# Side-chain changes in a minibinder against a CENP-V/GFA domain

The surface covered by this 74-residue minibinder was a stretch of β-strands, bordered by loops and a little helix, on a CENP-V/GFA domain-containing protein from Alphaproteobacteria. Every structure and outcome here came from computational prediction, with no assay behind it.

Target sequence: MAAEGGCLCRGVRYRIDGEVGPAGYCHCADCRKLTGSPFGISSPVAIQDFVIESGNLGAFTKQADSGRSLTRYFCPDCGSPIYTWAPDNPDVAYVKAGTFDEPELIHPTLEAWCGSRVDWAVIPQDLAQFEKGRFA

Starting binder sequence: DPHAERVERRIKSLSPEEAKLARKILKVIEQYADAPPGGMEAFLLEIRARMLLRKLRRMDEKAYEDAAAYLNSQ

Here is the predicted structure of the unmutated complex.
């Protein structure tokens, strides 16, 4: 097993039987509201490698301005956000970095929407930074 | 889009497995380009694209270079 994790109350447990993809910071308002923090941090994982071992997940779907939907899965008992999923890319789960049992496995290498960053959020300066794509 | 056309041309020289991955990357980059800035969707599409690009790089460096240039141009 490459990684394990779950929610605050341990009612939801998962394992990841594969590679954890490159993590990033997202400063957008939706990520802030979802996490209750100045940003969200997510890592993509192939859905075939992402196994919910126990617990039931609540779901919240919000349509992006593109018309495509994003579903946020969370523990309904304690509220921990677990992962996000999109039907247009059904083979990937975007796992919330804070739910990993071993958080040192996560090494964020990029950040998005830096113009939306709140002033009191301090993060490493050597990350690749994007507003929507980066200048070539 | 000249970057997308370059990837399409590259695909013709790839193995079936590599071509399947490259086509998936093209689809993700197109969704990324179509996604409005400032939202969670564009962020998720970008980290998805970079995950796939990392996999492609292990298989064919030239295909990786063409596809990465496409993503970076968006």
């Amino acid at each position: 097993m490459a990684a394990e994790g779950g929610c605050l109350c341990r009612g939801v447990r998962y394992r990841i039987d594969g590679e954890v993809g490159p993590a990033g910071y997202c400063h957008c308002a939706d990520c802030r509201k979802l996490t209750g923090s100045p940003f969200g941090i997510s890592s993509p994982v192939a859905i075939q490698d992402f196994v919910i071992e126990s617990g039931n997940l609540g779901a919240f779907t919000k349509q992006a301005d593109s018309g495509r939907s994003l579903t946020r899965y969370f523990c309904p008992d304690c509220g921990s956000p677990i992962y996000t999923w999109a039907p247009d890319n059904p083979d990937v789960a975007y796992v919330k970095a804070g739910t990993f049992d071993e958080p040192e496995l996560i090494h964020p290498t990029l950040e998005a929407w830096c113009g939306s960053r709140v002033d009191w959020a301090v993060i490493p300066q050597d990350l690749a930074q994007f507003e929507k794509g980066r200048f070539a | 889009d000249p970057h997308a056309e370059r990837v399409e041309r590259r695909i013709k020289s790839l193995s079936p497995e590599e071509a399947k991955l490259a086509r998936k990357i093209l689809k993700v980059i197109e969704q990324y380009a179509d996604a409005p800035p400032g939202g969670m969707e564009a962020f998720l599409l970008e980290i998805r694209a970079r995950m796939l690009l990392r996999k492609l790089r292990r298989m064919d460096e030239k295909a990786y270079e063409d596809a990465a240039a496409y993503l970076n141009s968006q």

The binder's third helix lay across the strands, while its second helix, the intervening loop and its fourth helix made further contacts. Each variant was built from, and compared with, the best design so far, called the incumbent.

## M40E and M51R

Together, M40E and M51R were predicted to be strongly deleterious. In the binder's third helix, Met40 had rested against target Asp30, Cys31 and Leu70, and Met51 against target Pro22, Pro44, Val45 and Ala46. With both methionines replaced by charged residues, the binder could not be placed reliably, and the pairing left open which change was responsible.

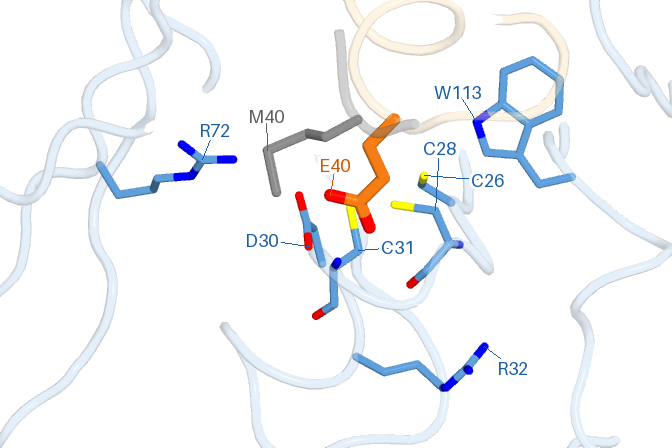
M40E overlaid on the earlier pose, with the old side chain gray, the new one orange, and target residues, including Asp30, Cys31 and Arg72, blue. Here and below, any dashes link polar atoms that lie close in one sampled model; the description keeps to bonds found in a majority of the models.

## M51R

On its own, M51R was also predicted to be very harmful. Again no dependable pose emerged, so this change sufficed to explain the previous result. The target prolines, valine and alanine around binder Met51 formed a nonpolar patch, probably a poor home for a bulky, charged guanidinium group.

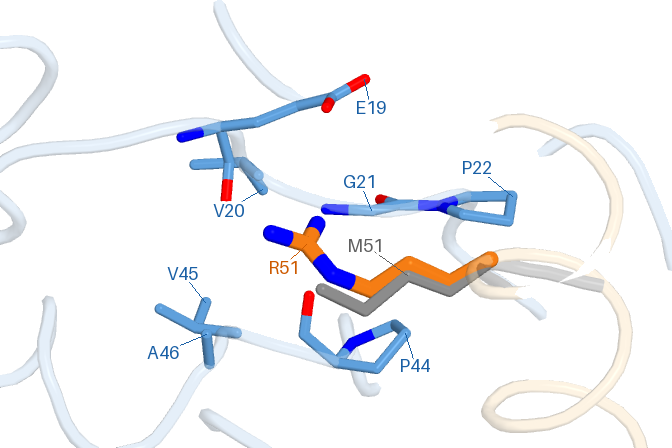
M51R overlaid on the earlier pose, beside target Pro22, Pro44, Val45 and Ala46.

## I47Q and R54Q

The prediction for I47Q with R54Q was severely deleterious. Binder Ile47 had nestled among target Ser42, Pro44, Tyr94 and Leu110. Glutamine hydrogen-bonded to the backbone of Pro22 and Ser42 but lost Leu110. Farther along the helix, binder Arg54 had formed a salt bridge with target Glu19 and a hydrogen bond to the Val20 backbone, whereas Gln54 only grazed the target. The new hydrogen bonds apparently could not make up for these combined losses.

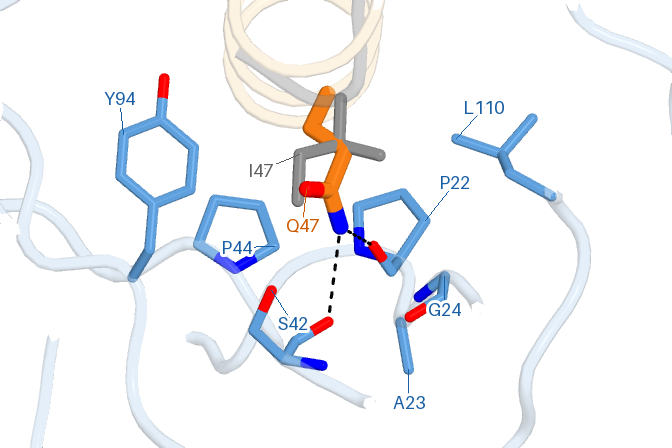
I47Q among target Pro22, Ser42, Pro44, Tyr94 and Leu110.

## L44D

L44D was predicted to be highly harmful. Binder Leu44, in the third helix, had sat against target Leu70, Thr84 and Tyr94, with its backbone hydrogen-bonded to the tyrosine. The aspartate variant had no trustworthy pose, plausibly because a carboxylate there would have to shed water with no positive partner among those residues.

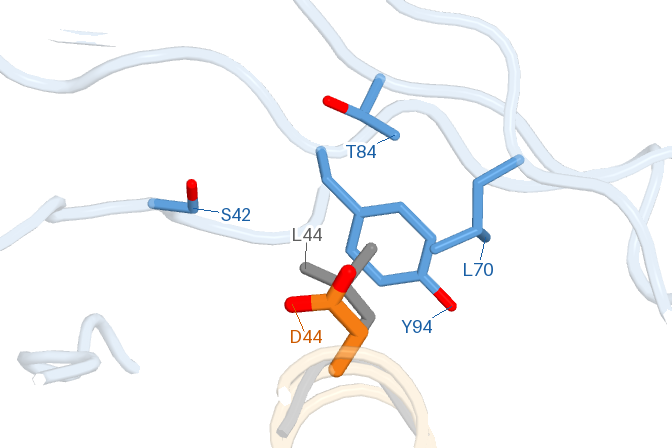
L44D overlaid on the earlier pose, near target Leu70, Thr84 and Tyr94.

## F43Q and N72D

A large deleterious effect was predicted for F43Q with N72D. The ring of binder Phe43 had covered target Gly24, Tyr25, Cys26, Ser42 and Ala112, while Asn72, in the fourth helix, had hydrogen-bonded to target Arg134. The variant's placement was uncertain. Since aspartate could in principle still pair with arginine, losing the ring seemed the likelier cause, though it was not tested alone.

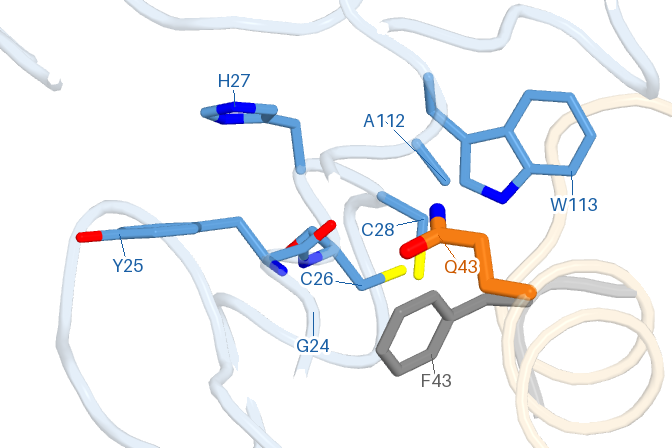
F43Q overlaid on the earlier pose, by target Gly24, Tyr25, Cys26 and Ala112.

## A42F

The single change A42F was predicted to be very harmful. Binder Ala42, early in the third helix, had fitted against target Trp113. Phenylalanine might have offered aromatic stacking, but no convincing complex was found, suggesting too little room for a ring.

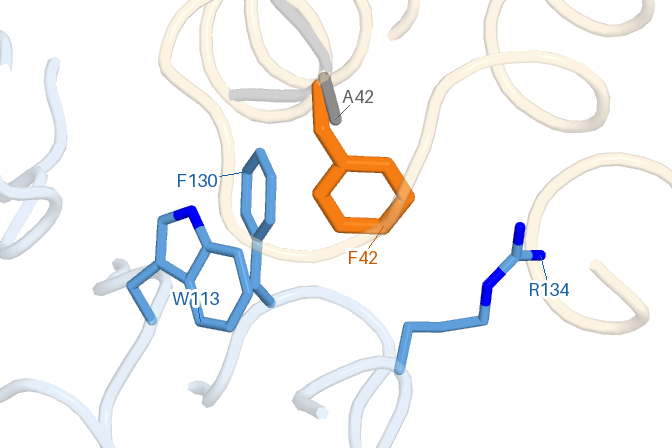
A42F with target Trp113, Phe130 and Arg134.

## D34E and M40V

D34E and M40V were jointly predicted to be harmful. Binder Asp34, in the second helix, had made a salt bridge with target Arg68; the longer glutamate found no lasting partner. Binder Val40 kept target Leu70 but exchanged Asp30 and Cys31 for Cys26 and Cys28. Other contacts disappeared too, including that of binder Leu44 with target Thr84. Either the lost salt bridge or valine's shorter reach could have contributed.

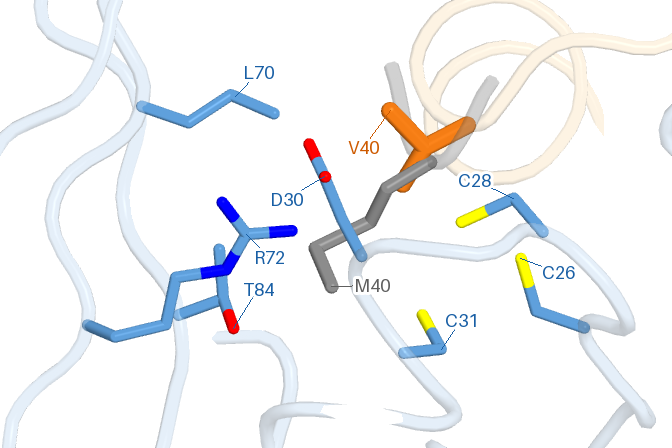
M40V near target Cys26, Cys28, Cys31 and Leu70.

## A35I and L44A

Combining A35I with L44A was predicted to be deleterious, and the binder adopted a different pose. Its loop residue Ala35 had only brushed target Ser66 and Arg68, and isoleucine made no consistent contact. Binder Ala44 lost the leucine's packing against target Leu70, Thr84 and Tyr94, forming just a backbone hydrogen bond to Asn89. Alongside L44D, this suggested that the leucine's nonpolar bulk helped seat the helix.

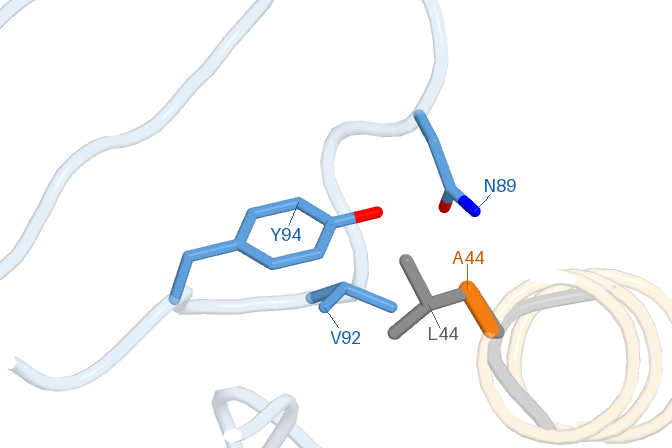
L44A with the old binder overlaid on the new pose, near target Asn89, Val92 and Tyr94.

## E46K and I47F

E46K with I47F was predicted to be strongly harmful. Binder Glu46 had leaned on target Phe130, and Ile47 had occupied the site between target Pro44, Tyr94 and Leu110. No reliable pose remained for comparison. Phenylalanine may have crowded a site suited to isoleucine, but the neighboring charge reversal could also have mattered.

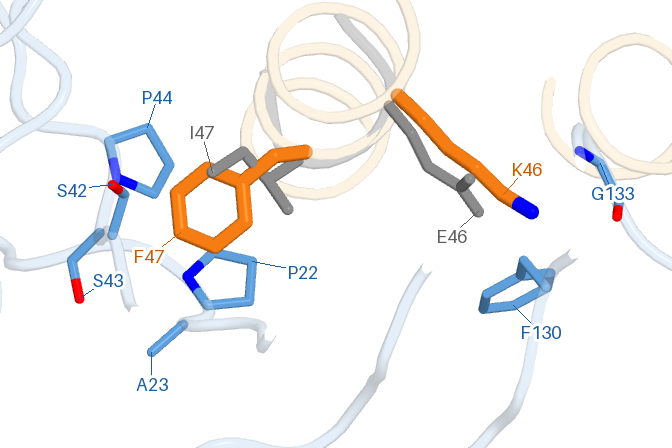
I47F and E46K overlaid on the earlier pose, with target Pro22, Ser42, Pro44 and Phe130.

## E41L and R54F

The pair E41L and R54F was predicted to be highly deleterious. Binder Glu41, near the start of the third helix, had touched target Ala64, hydrogen-bonded to Ser66 and formed a salt bridge with Arg68. Leucine could offer neither polar interaction, nor could phenylalanine replace binder Arg54's bridge to target Glu19. The variant could not be docked convincingly, and the two effects were inseparable.

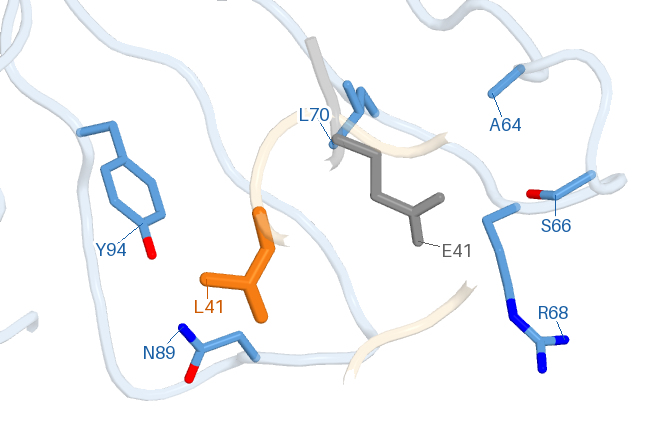
E41L beside target Ala64, Ser66 and Arg68.

## Q31L and M40E

Q31L with M40E was predicted to be beneficial, and this variant became the incumbent. Binder Glu40 retained methionine's contacts with target Cys31 and Leu70 and added salt bridges to Arg72 and Lys96. Its carboxylate thus reached positive charges that methionine could not pair with, a plausible source of the gain.

In the binder's second helix, Leu31 kept glutamine's packing and backbone hydrogen bond with target Arg68 but gave up the hydrogen bond to Asn89. Binder Tyr32 gained a backbone hydrogen bond to target Lys132. Neither change could be credited alone, though M40E was evidently acceptable in this setting, with Met51 intact.

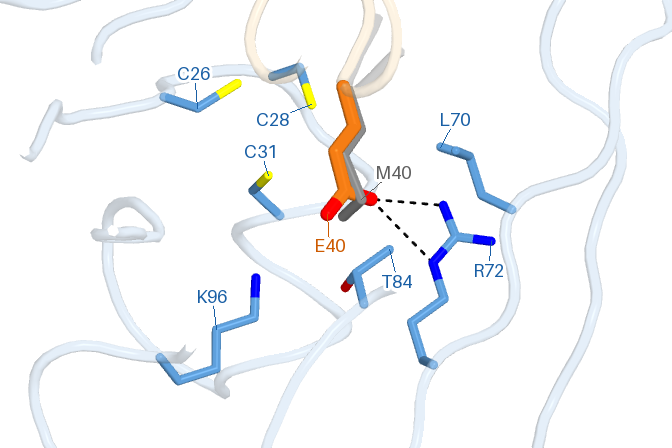
M40E with target Cys31, Leu70, Arg72 and Lys96.

## R48A

R48A was predicted to be helpful and was carried forward with Q31L and M40E. Midway along the third helix, binder Arg48 had formed a salt bridge with target Asp91 while lying against Val92 and Tyr94. Alanine lost the bridge but kept both nonpolar neighbors.

Contacts shifted around it. Binder Leu31 reached target Asp88, Arg50 reached Phe135, and Met51 traded Pro22 for Val92, while the backbone bond from binder Leu44 to target Tyr94 disappeared. The smaller side chain may have let the helix settle more comfortably, outweighing the salt bridge.

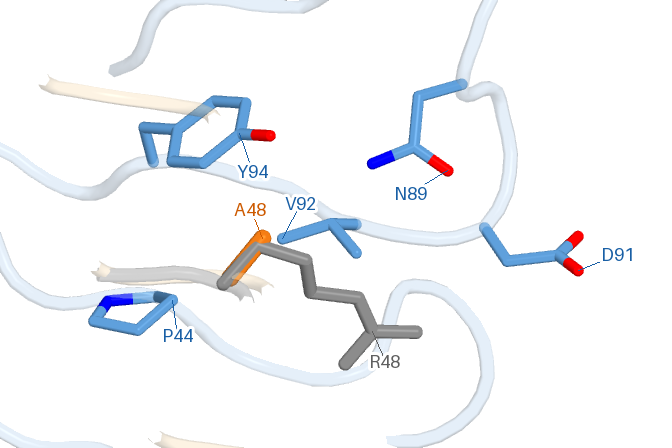
R48A near target Asp91, Val92 and Tyr94.

## P37Q and M51Q

Against this incumbent, P37Q with M51Q was predicted to be harmful. In the binder's loop, Pro37 had touched target Trp113 and Lys132; glutamine kept only the tryptophan. Binder Gln51 hydrogen-bonded to the target Pro44 backbone and picked up Pro22, but lost methionine's contacts with Val45 and Val92. As with M51R, this fitted a preference for a nonpolar side chain, although losing proline's rigidity may have contributed.

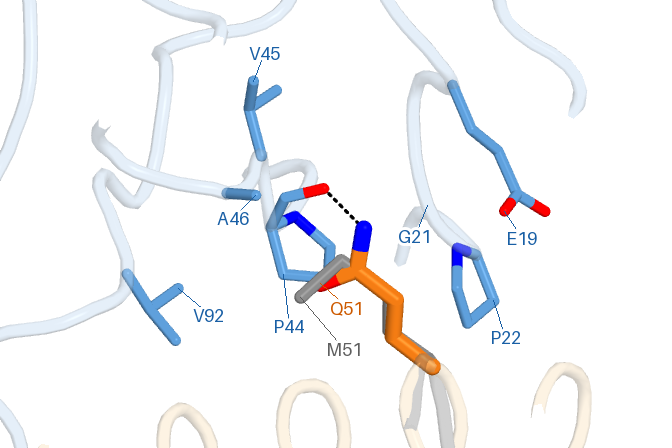
M51Q among target Gly21, Pro22, Pro44, Val45 and Val92.

## R54S

R54S was predicted to be neutral, and the incumbent kept its arginine. Serine gave up the salt bridge to target Glu19 and the hydrogen bond to the Val20 backbone, retaining only a glancing contact with Glu19. These interactions therefore seemed dispensable, perhaps because binder Arg58 also paired with Glu19. In hindsight, this pointed toward I47Q and E41L in the earlier pairs, though those involved other replacements for Arg54 in a different background.

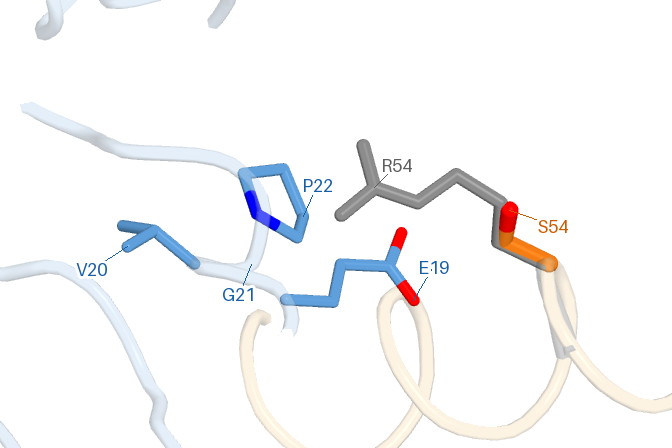
R54S beside target Glu19 and Val20.

## E40R and E41P

Severe harm was predicted for E40R with E41P, which yielded no credible pose. Binder Glu40 had paired with target Arg72 and Lys96, and Glu41 with target Arg68. Arginine would bring positive charge to an already positive patch, while proline removed the other carboxylate and constrained the backbone. Either could have been costly.

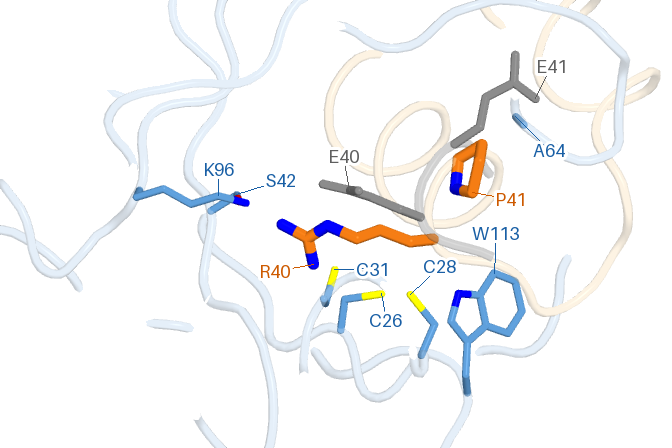
E40R and E41P overlaid on the earlier pose, near target Cys31, Ala64 and Lys96.

## F43L and N72F

F43L and N72F together were predicted to be deleterious. Binder Leu43 still touched target Gly24, Tyr25 and Cys26 but no longer reached Ser42 or Ala112. Binder Phe72 lay against target Arg134 and Phe135, without asparagine's hydrogen bond to the Phe135 backbone. Although binder Ile29 and Tyr32 also gained contact with Phe135, Ala42 and Glu46 lost their respective target partners, Trp113 and Phe130. Leucine probably filled the ring's site incompletely, but N72F may have shared the blame.

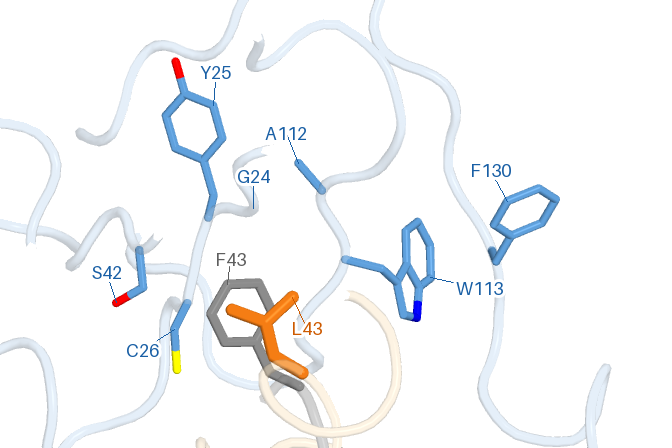
F43L by target Gly24, Tyr25, Cys26, Ser42 and Ala112.

## G38W

G38W was predicted to be harmful. Binder Gly38, in the loop before the third helix, had made little contact with the target, and tryptophan merely skimmed target Trp113 and Cys114. Yet binder Pro37, Gly39 and Ala42 all lost their interactions with Trp113, despite some gains elsewhere. Glycine's small size or backbone freedom probably let the loop fit around that target tryptophan.

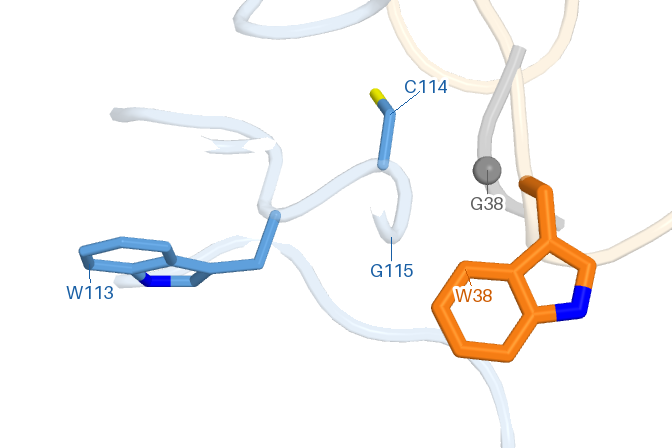
G38W near target Trp113, Cys114 and Gly115.

## The final design and what the target favored

The best design overall carried Q31L, M40E and R48A. It was predicted to be far better than the starting binder, with a confidently modelled interface.

Final binder sequence: DPHAERVERRIKSLSPEEAKLARKILKVIELYADAPPGGEEAFLLEIAARMLLRKLRRMDEKAYEDAAAYLNSQ

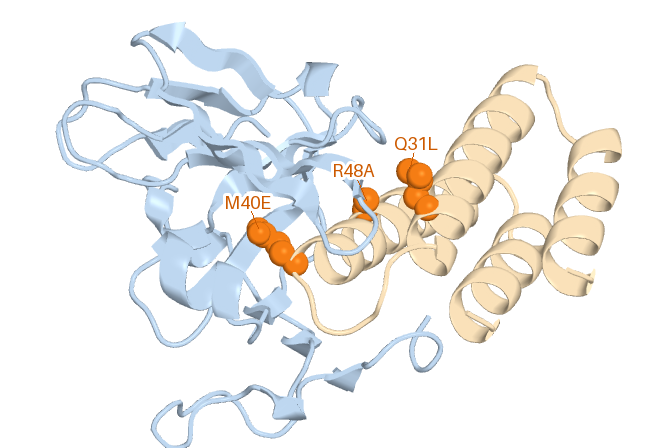
The final complex, with the target pale blue, the binder pale orange, and side chains that differ from the start as orange spheres.

The predictions favored a nonpolar face on the binder's third helix: an aromatic ring at 43 over target Gly24 to Cys26, leucine at 44 against Leu70 and Tyr94, isoleucine at 47 by Pro44 and Leu110, and methionine at 51 by Val45 and Val92. Introducing charge at 44 or 51 was very costly even as a single change; the evidence for 43 and 47 came only from paired changes.

Acidic binder residues appeared best where the target was basic, with Glu40 facing Arg72 and Lys96, and Glu41 and Asp34 facing Arg68, although none was tested in isolation. Salt bridges were not uniformly valuable: binder position 48 did better as alanine, and 54 tolerated serine. Around target Trp113, the predictions favored keeping the binder's Gly38 and Ala42 small and avoiding bulky aromatic side chains at either position.